# A helical minibinder against the ribosomal silencing factor RsfS

The binder covered a patch of RsfS, the ribosomal silencing factor of Gammaproteobacteria, where strands, loops and a helical region met. The strands displayed acidic side chains among leucines and a tryptophan. A neighboring loop offered a valine and exposed backbone, and the helical region presented aromatic rings and more leucines.

Target sequence: MQTEEIKQLVINALEDLKAKDITVIDVRGRTSVTDYMILATGTSKKHAQAVCDNASAEAKAKGLKPLGAEGRDSSDWMLLDLGDVIVHVMTEQARHFYDLERLWGEPSEAQEVQKSQEDAE

Starting binder, 63 residues: SPRARRDKRLLRKAIHLVVRAANNPGQAEEFFEEAQRIAEEIAEAHPFVLAIVLMVRGKVRNQ

Folding the sequences together gives this model.
């Protein structure tokens, strides 16, 4: 799968389970490990786990084998590594506390585009 | 190239360790130490990962 297809597959999977505040960060200018980091908020540890598990299942259904995961078993910070895309699903408290978006710069234009796509679905 | 593949594996490991440390306070020091060693080894080519490691480690330490 191409990177843009993986990105959209993840966004759709996160939206399907009603993850909040989905933010796509293009990191291709900062590191070679991945192309996008996608952040989302779960309303609870269990919701964050379910959101992350759904993204993993949707990737697998398209033949994309996850490279790894962290934070399963009711953690505040779930990571799903899909190679070209790394997904972070966090509780609201953890997302505010770690504030990863500050390191990347806040991509407010990307957030606006994503909300429009979510509404069209 | 072998170096590019090695660096990519190390970057990936460092990011995974940071999240693991944040989720496991009883073992956080061990995970952060390893993540920081990896990030410092590759910092010349990949300084941004070291910034992530240090930022998250600092936040956990101040908690």
């Amino acid at each position: 799968m191409q990177t843009e297809e993986i990105k959209q597959l993840v966004i759709n999977a996160l939206e399907d389970l009603k993850a909040k505040d989905i933010t796509v960060i293009d990191v291709r200018g900062r590191t070679s490990v991945t192309d996008y980091m996608i952040l989302a908020t779960g309303t609870s540890k269990k919701h964050a786990q379910a959101v992350c598990d759904n993204a993993s299942a949707e990737a697998k259904a398209k033949g994309l084998k996850p490279l790894g995961a962290e934070g399963r078993d009711s953690s505040d910070w779930m990571l799903l590594d899909l190679g070209d895309v790394i997904v972070h699903v966090m509780t609201e408290q953890a997302r505010h506390f770690y504030d990863l978006e500050r390191l990347w710069g806040e991509p407010s234009e990307a957030q606006e585009v994503q909300k429009s796509q979510e509404d069209a679905e | 190239s072998p170096r590019a593949r090695r660096d990519k594996r190390l970057l990936r490991k460092a990011i995974h360790l940071v999240v693991r440390a944040a989720n496991n306070p009883g073992q956080a020091e061990e995970f952060f130490e390893e993540a920081q060693r990896i990030a410092e080894e590759i910092a010349e080519a990949h300084p941004f990962v070291l910034a992530i490691v240090l930022m998250v480690r600092g936040k956990v330490r101040n908690q």

Every structure here was modeled, and every verdict on binding was predicted from such a model, not measured.

At the start, binder helix 1 ran from the target loop around V33 across the strands bearing E70, W77, L79 and D81. Binder helix 3 faced the target's helical region, including F97, Y98, L103 and W104. Each design was made from, and compared with, the parent sequence, meaning the best sequence up to that point.

## Helix 1 along the strands and the V33 loop

The first design carried V19->F. Binder V19 sat in helix 1, against target E70, W77 and L79. The substitution was predicted to be strongly destabilizing for binding. The binder could no longer be placed reliably, so there were no new contacts to read. A plausible inference was that the rigid phenyl ring did not fit between the helix and the strands.

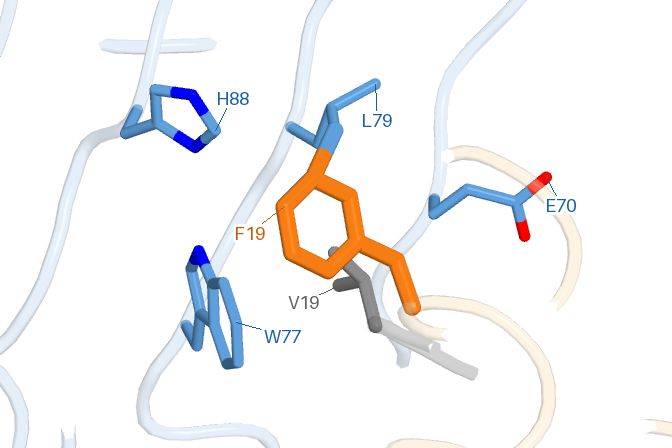
Binder V19->F, with the old side chain in gray, the new one in orange, and target E70, W77, L79 and H88 in blue. Each close-up shows one of several predicted models, with close polar atoms joined by dashes; some don't hold up in repeat predictions, and the text doesn't count them.

K8->R changed a lysine early in helix 1 that rested against target V33. This variant was predicted to bind about as well as the parent sequence and was not kept. The arginine contacted target S32, hydrogen-bonded to its backbone and formed a salt bridge with target D84. Polar groups must give up water to pair with each other, which may explain why these contacts brought no net gain.

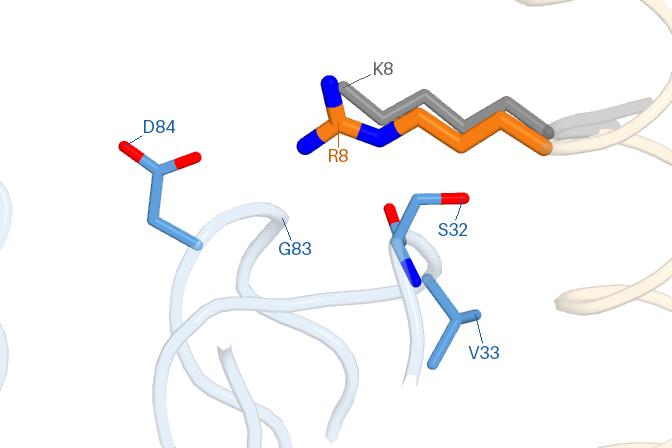
Binder K8->R beside target S32, V33, G83 and D84.

One helical turn along, L11->K put a charge in place of a leucine that also touched target V33. Judged against the parent sequence, the modeled hold was neither firmer nor looser, and the leucine stayed. The lysine lay against target S32 and V33 and hydrogen-bonded to the S32 backbone, while binder R12 lost its bond to the V33 backbone. The gain and the loss may have canceled.

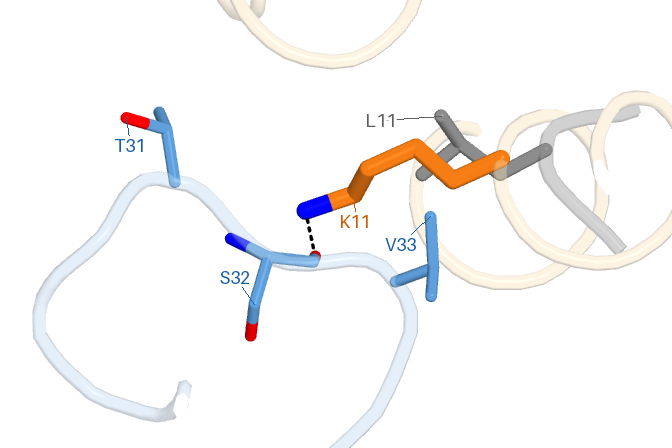
Binder L11->K beside target T31, S32 and V33.

R12->H + V19->F combined two helix 1 substitutions. Binder R12 had hydrogen-bonded to the backbone of target V33, leaned on L67 and D81, and formed a salt bridge with D81, while V19 had met target E70, W77 and L79. With both substitutions in the binder, predicted affinity fell steeply, and the pair was dropped. No trustworthy arrangement of the complex emerged. Because V19->F had done the same alone, the histidine's own effect could not be judged.

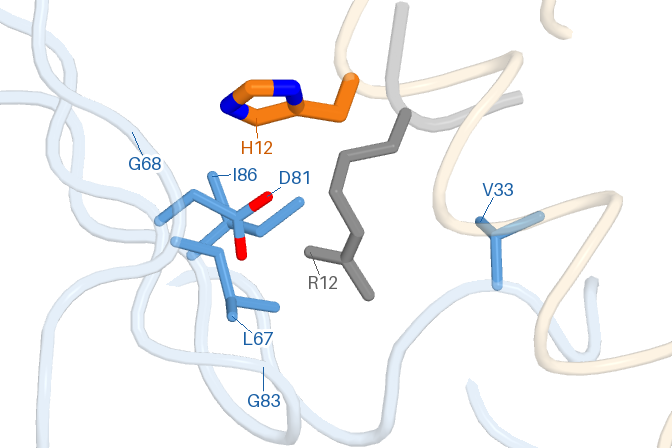
Binder R12->H among target V33, L67, G68, D81, G83 and I86.

## Contacts with the aromatic region and the acidic strands

K59->Y + Q63->I altered the binder's C-terminal end. K59, in helix 3, had lain against target F97 and Y98 and hydrogen-bonded to the F97 backbone, and Q63, in the tail, had touched F97. The computed verdict was destabilizing for binding, so neither was kept.

Both new side chains retained their aromatic neighbors, but the backbone hydrogen bond disappeared. Binder M55 also left target L100, although binder I15 and N23 gained contact with target W104 and W77, respectively. The lost bond may have contributed, but the cost could not be assigned to either substitution.

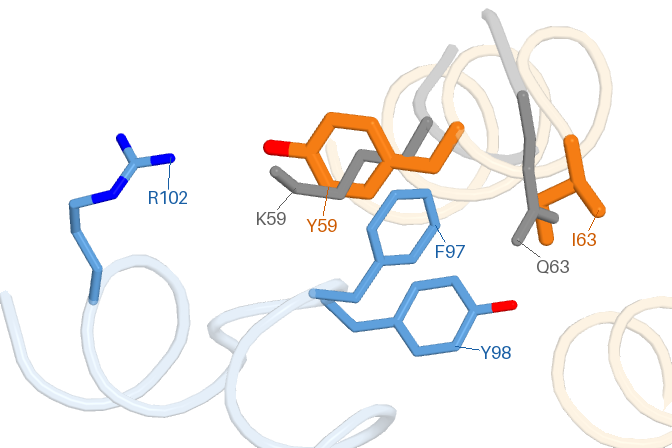
Binder K59->Y + Q63->I beside target F97, Y98 and R102.

H16->Y + K59->W replaced the same lysine along with a helix 1 histidine. H16 had touched target G68, E70, L79 and D81, hydrogen-bonding to both acids. The variant was expected to bind about equally well, and the parent sequence stood.

The tyrosine kept those neighbors and the bond to D81, but not the bond to E70. The tryptophan lay against target F97 and Y98 without a backbone bond. Elsewhere, binder I15 reached target V33, while R12 lost its close fit against target D81 and M55 left target L100. The losses at positions 55 and 59 matched those of the previous design, so they were unlikely to explain its decline by themselves.

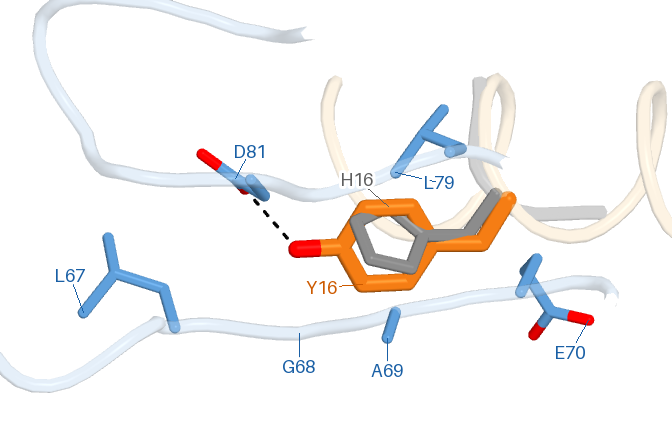
Binder H16->Y over target L67, G68, A69, E70, L79 and D81.

In E33->D + F48->L, binder E33 belonged to helix 2 and had no lasting contact with the target, whereas F48, in helix 3, met target R30, L103 and W104. Compared with the parent sequence, this design's predicted hold was firmer, and both substitutions were carried forward. L48 touched the same target residues, and D33 still made no regular contact, so the contacts did not explain the gain. Leucine may have fitted more comfortably than the ring, but neither substitution was tested alone.

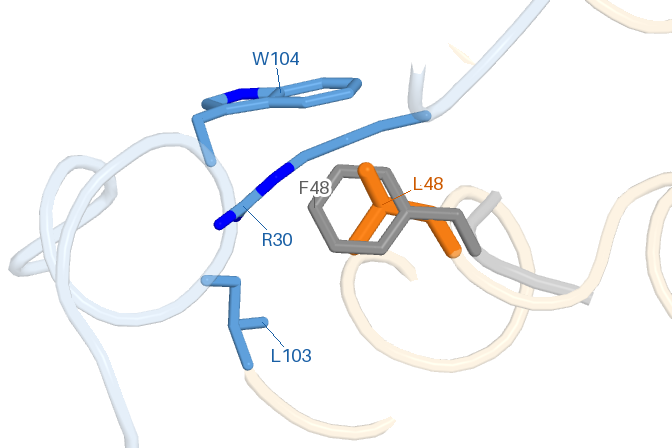
Binder F48->L beside target R30, L103 and W104.

R12->E + R20->P replaced two helix 1 arginines, which had formed salt bridges with target D81 and E70, respectively. When these substitutions entered the binder, computed affinity dropped sharply, and they were discarded. The model gave no dependable placement on the target. General chemistry made both suspect: glutamate would bring a negative charge toward target D81, and proline would remove a salt bridge while disturbing the helix's backbone hydrogen bonding.

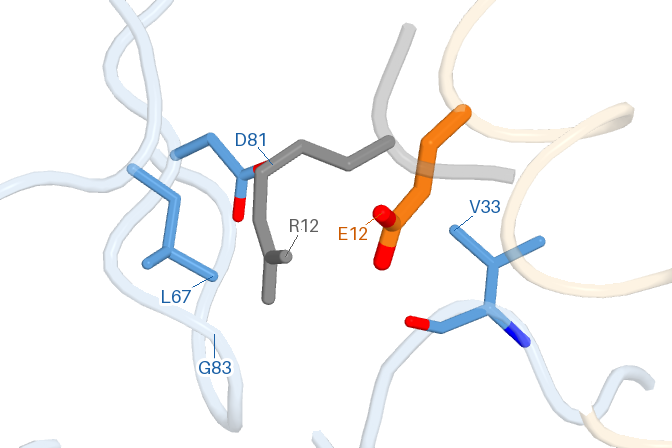
Binder R12->E near target V33, L67, D81 and G83.

I52->F enlarged a helix 3 residue that sat against target L103 and W104. The substitution was predicted to be stabilizing for binding and joined the parent sequence. The phenylalanine kept those partners and also reached target W77, while binder I15 gained contact with target V33. The ring probably filled nonpolar space between the target's helical region and its strands that isoleucine had left open.

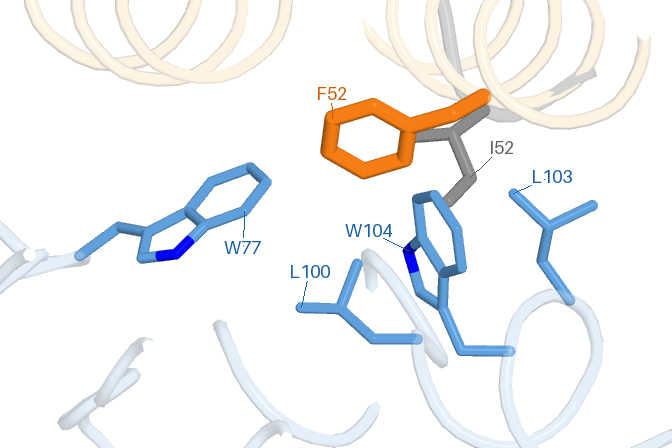
Binder I52->F among target W77, L100, L103 and W104.

R12->Y changed only the arginine that linked the target's V33 backbone with L67 and D81. This variant was predicted to bind far worse, so R12 remained. The binder shifted on the target, and the tyrosine lay against target E70, L79 and D81, with a hydrogen bond to D81.

In the shifted complex, binder K8 took over the V33 backbone bond and the D81 salt bridge. Binder I15 moved from target V33 to W77, and H16 lost target G68 and L79. Arginine's reach and charge therefore seemed to set the position of helix 1, and similar bonds made from another turn did not compensate.

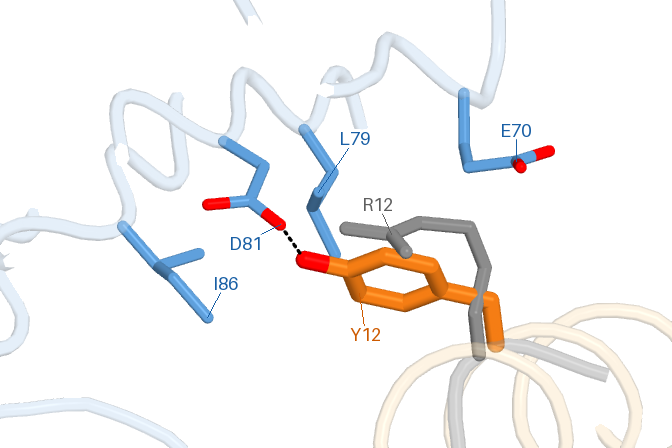
Binder R12->Y with target E70, L79, D81 and I86, the old binder overlaid on the new pose.

L48->I exchanged the helix 3 leucine beside target R30, L103 and W104 for its isomer. The modeled grip was no tighter or looser than that of the parent sequence, which kept L48. Isoleucine met the same residues, suggesting that this site accepted a medium aliphatic side chain wherever it branched.

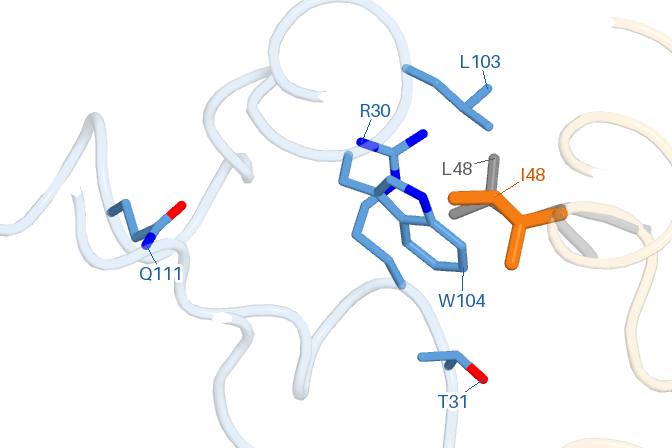
Binder L48->I near target R30, T31, L103, W104 and Q111.

V19->L + F52->Y altered both contacting helices. Binder V19 had touched target E70, W77 and L79, and F52 had touched target W77, L103 and W104. With the pair in place, predicted affinity held level, and neither was adopted.

L19 kept the valine's partners, while Y52 exchanged target W77 for L100. Binder R12 gained contact with target V33, H16 lost target L79, and N23 traded simple contact with target S75 for a hydrogen bond. Position 19 apparently had room for leucine despite the result with phenylalanine, although opposing effects of the two substitutions could have been hidden.

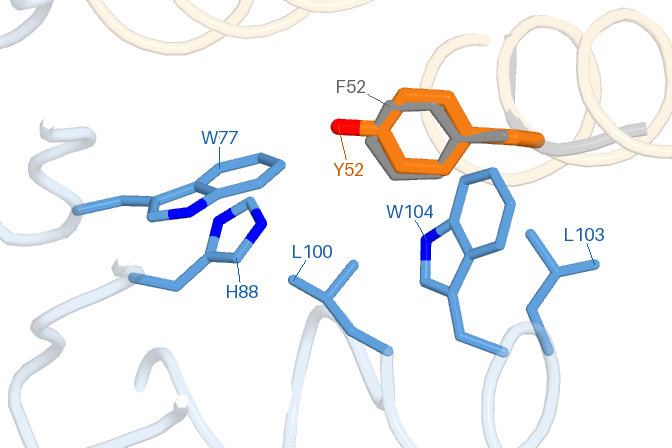
Binder F52->Y among target W77, H88, L100, L103 and W104.

## The middle turns of helix 1

H16->M replaced the histidine that, in the current parent sequence, touched target G68, E70, L79 and D81 and hydrogen-bonded to D81. The modeled effect was destabilizing for binding, and H16 was retained. Methionine touched only G68 and E70, and binder R12 no longer nestled against target L67 and D81. Since tyrosine had been tolerated here alongside K59->W, the site seemed to prefer a ring able to hydrogen-bond to D81.

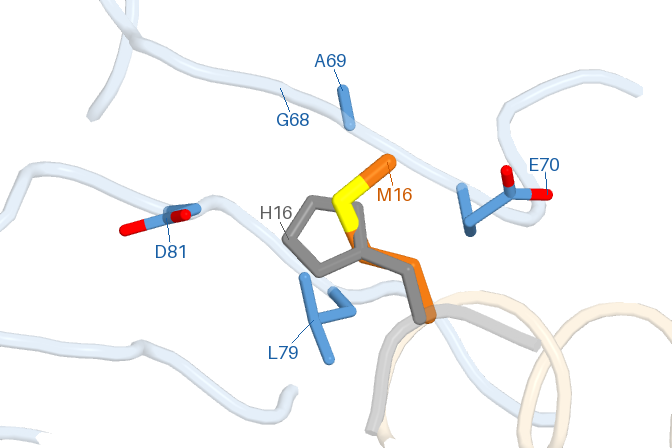
Binder H16->M over target G68, A69, E70, L79 and D81.

L11->A trimmed the leucine beside target V33 to a methyl side chain. The variant was predicted to bind better and became the parent sequence. Alanine still touched V33, while binder H16 lost target G68 and L48 lost target L103, so the contacts offered no clear explanation. A small, helix-favoring residue may have settled against the loop more easily than either leucine or lysine.

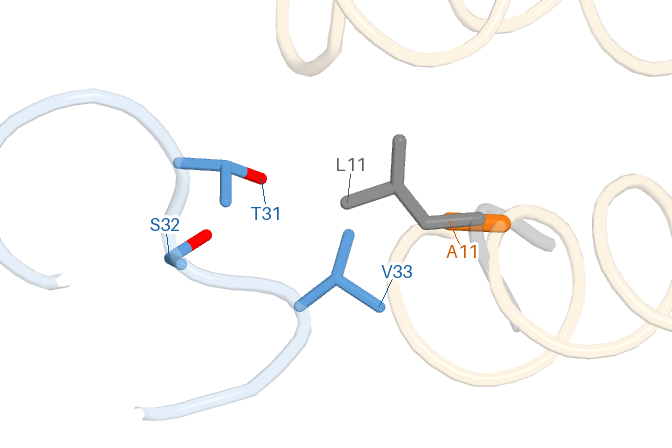
Binder L11->A beside target T31, S32 and V33.

## Positions around the contact face

D7->Y replaced a helix 1 aspartate that had no persistent partner on the target. Against the parent sequence, the computed hold was essentially unchanged, and the substitution was left out. The tyrosine found no partner either, probably because it lay too far from the target.

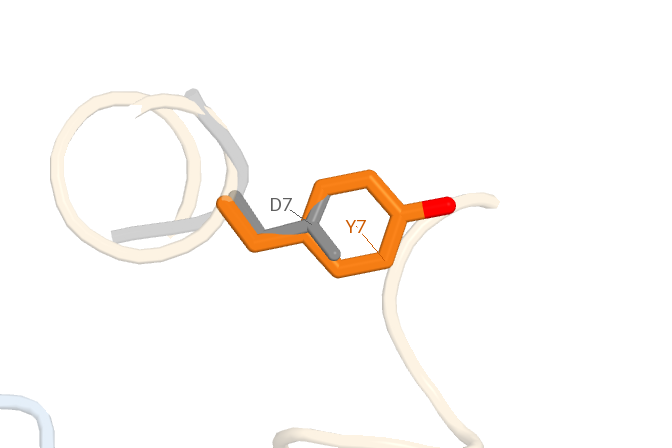
Binder D7->Y, with no target residue close enough to be drawn.

A4->R lengthened a side chain near the start of helix 1, also without a regular target contact. With arginine there, expected affinity stayed about level, and A4 was kept. The new side chain formed no lasting interaction, suggesting that positive charge offered little without an acid within reach.

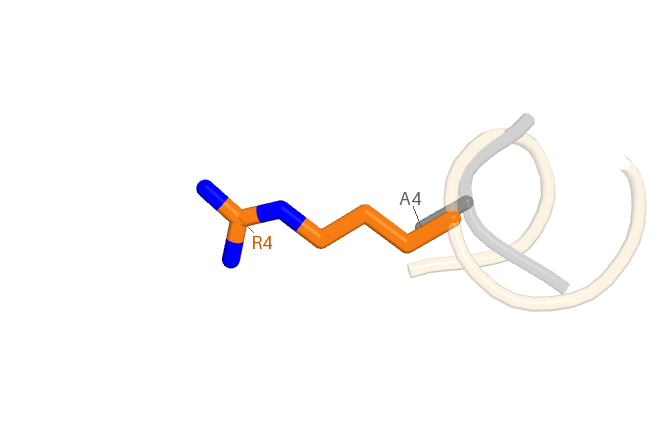
Binder A4->R, with no target residue near enough to appear.

L54->Y changed a helix 3 leucine that did not consistently touch the target. The prediction was neutral for binding, and the parent sequence was unchanged. The tyrosine likewise stayed out of the interface, although binder F52 lost a contact with target L100 that it made in the parent sequence. That contact alone apparently counted for little.

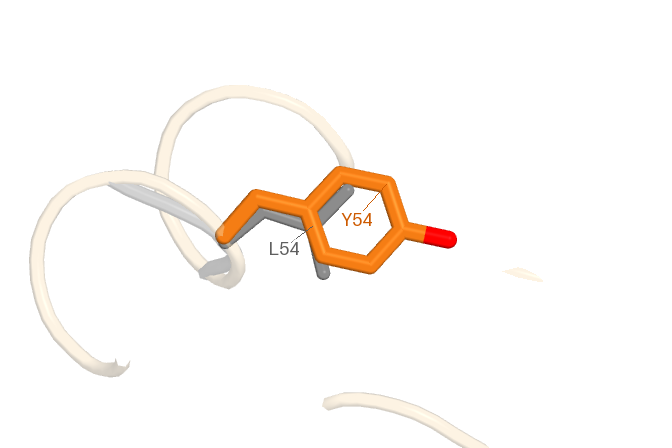
Binder L54->Y, with no target residue within drawing distance.

## The interface as a whole

The best design carried L11->A + E33->D + F48->L + I52->F. It was predicted to bind far better than the start, and its interface was modeled with confidence.

Final binder: SPRARRDKRLARKAIHLVVRAANNPGQAEEFFDEAQRIAEEIAEAHPLVLAFVLMVRGKVRNQ

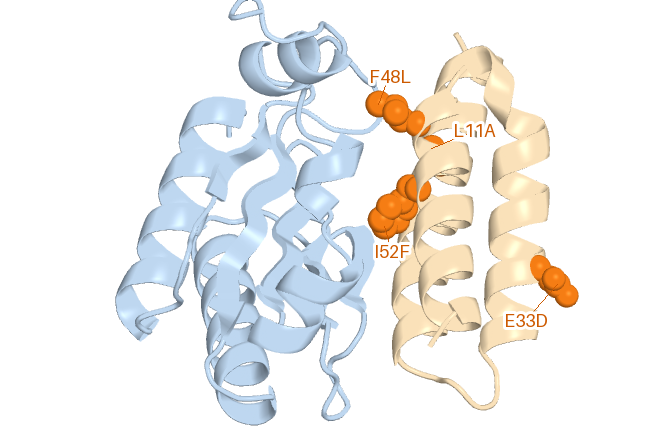
The whole final complex, with the target in pale blue, the binder in pale orange and the side chains that differ from the start as orange spheres.

Along helix 1, the predictions favored polar partners for the target's acids. Binder R12 joined target D81 to the V33 backbone, a hydrogen-bonding ring at position 16 also engaged D81, and R20, never changed alone, paired with target E70. They also favored alanine at position 11 against target V33, and a modest aliphatic residue at position 19 over target W77 and L79.

Along helix 3, they favored phenylalanine at position 52, spanning target W77, L100, L103 and W104. Leucine and isoleucine served about equally at position 48, beside target R30 and W104. Binder K59 and Q63 met target F97, and the designs that made this end more hydrophobic gained nothing.

The changes to avoid, by these predictions, were phenylalanine at position 19, replacement of R12, methionine at position 16, the pair K59->Y + Q63->I and, on chemical grounds, proline within helix 1. Larger side chains away from the contact face brought no predicted benefit.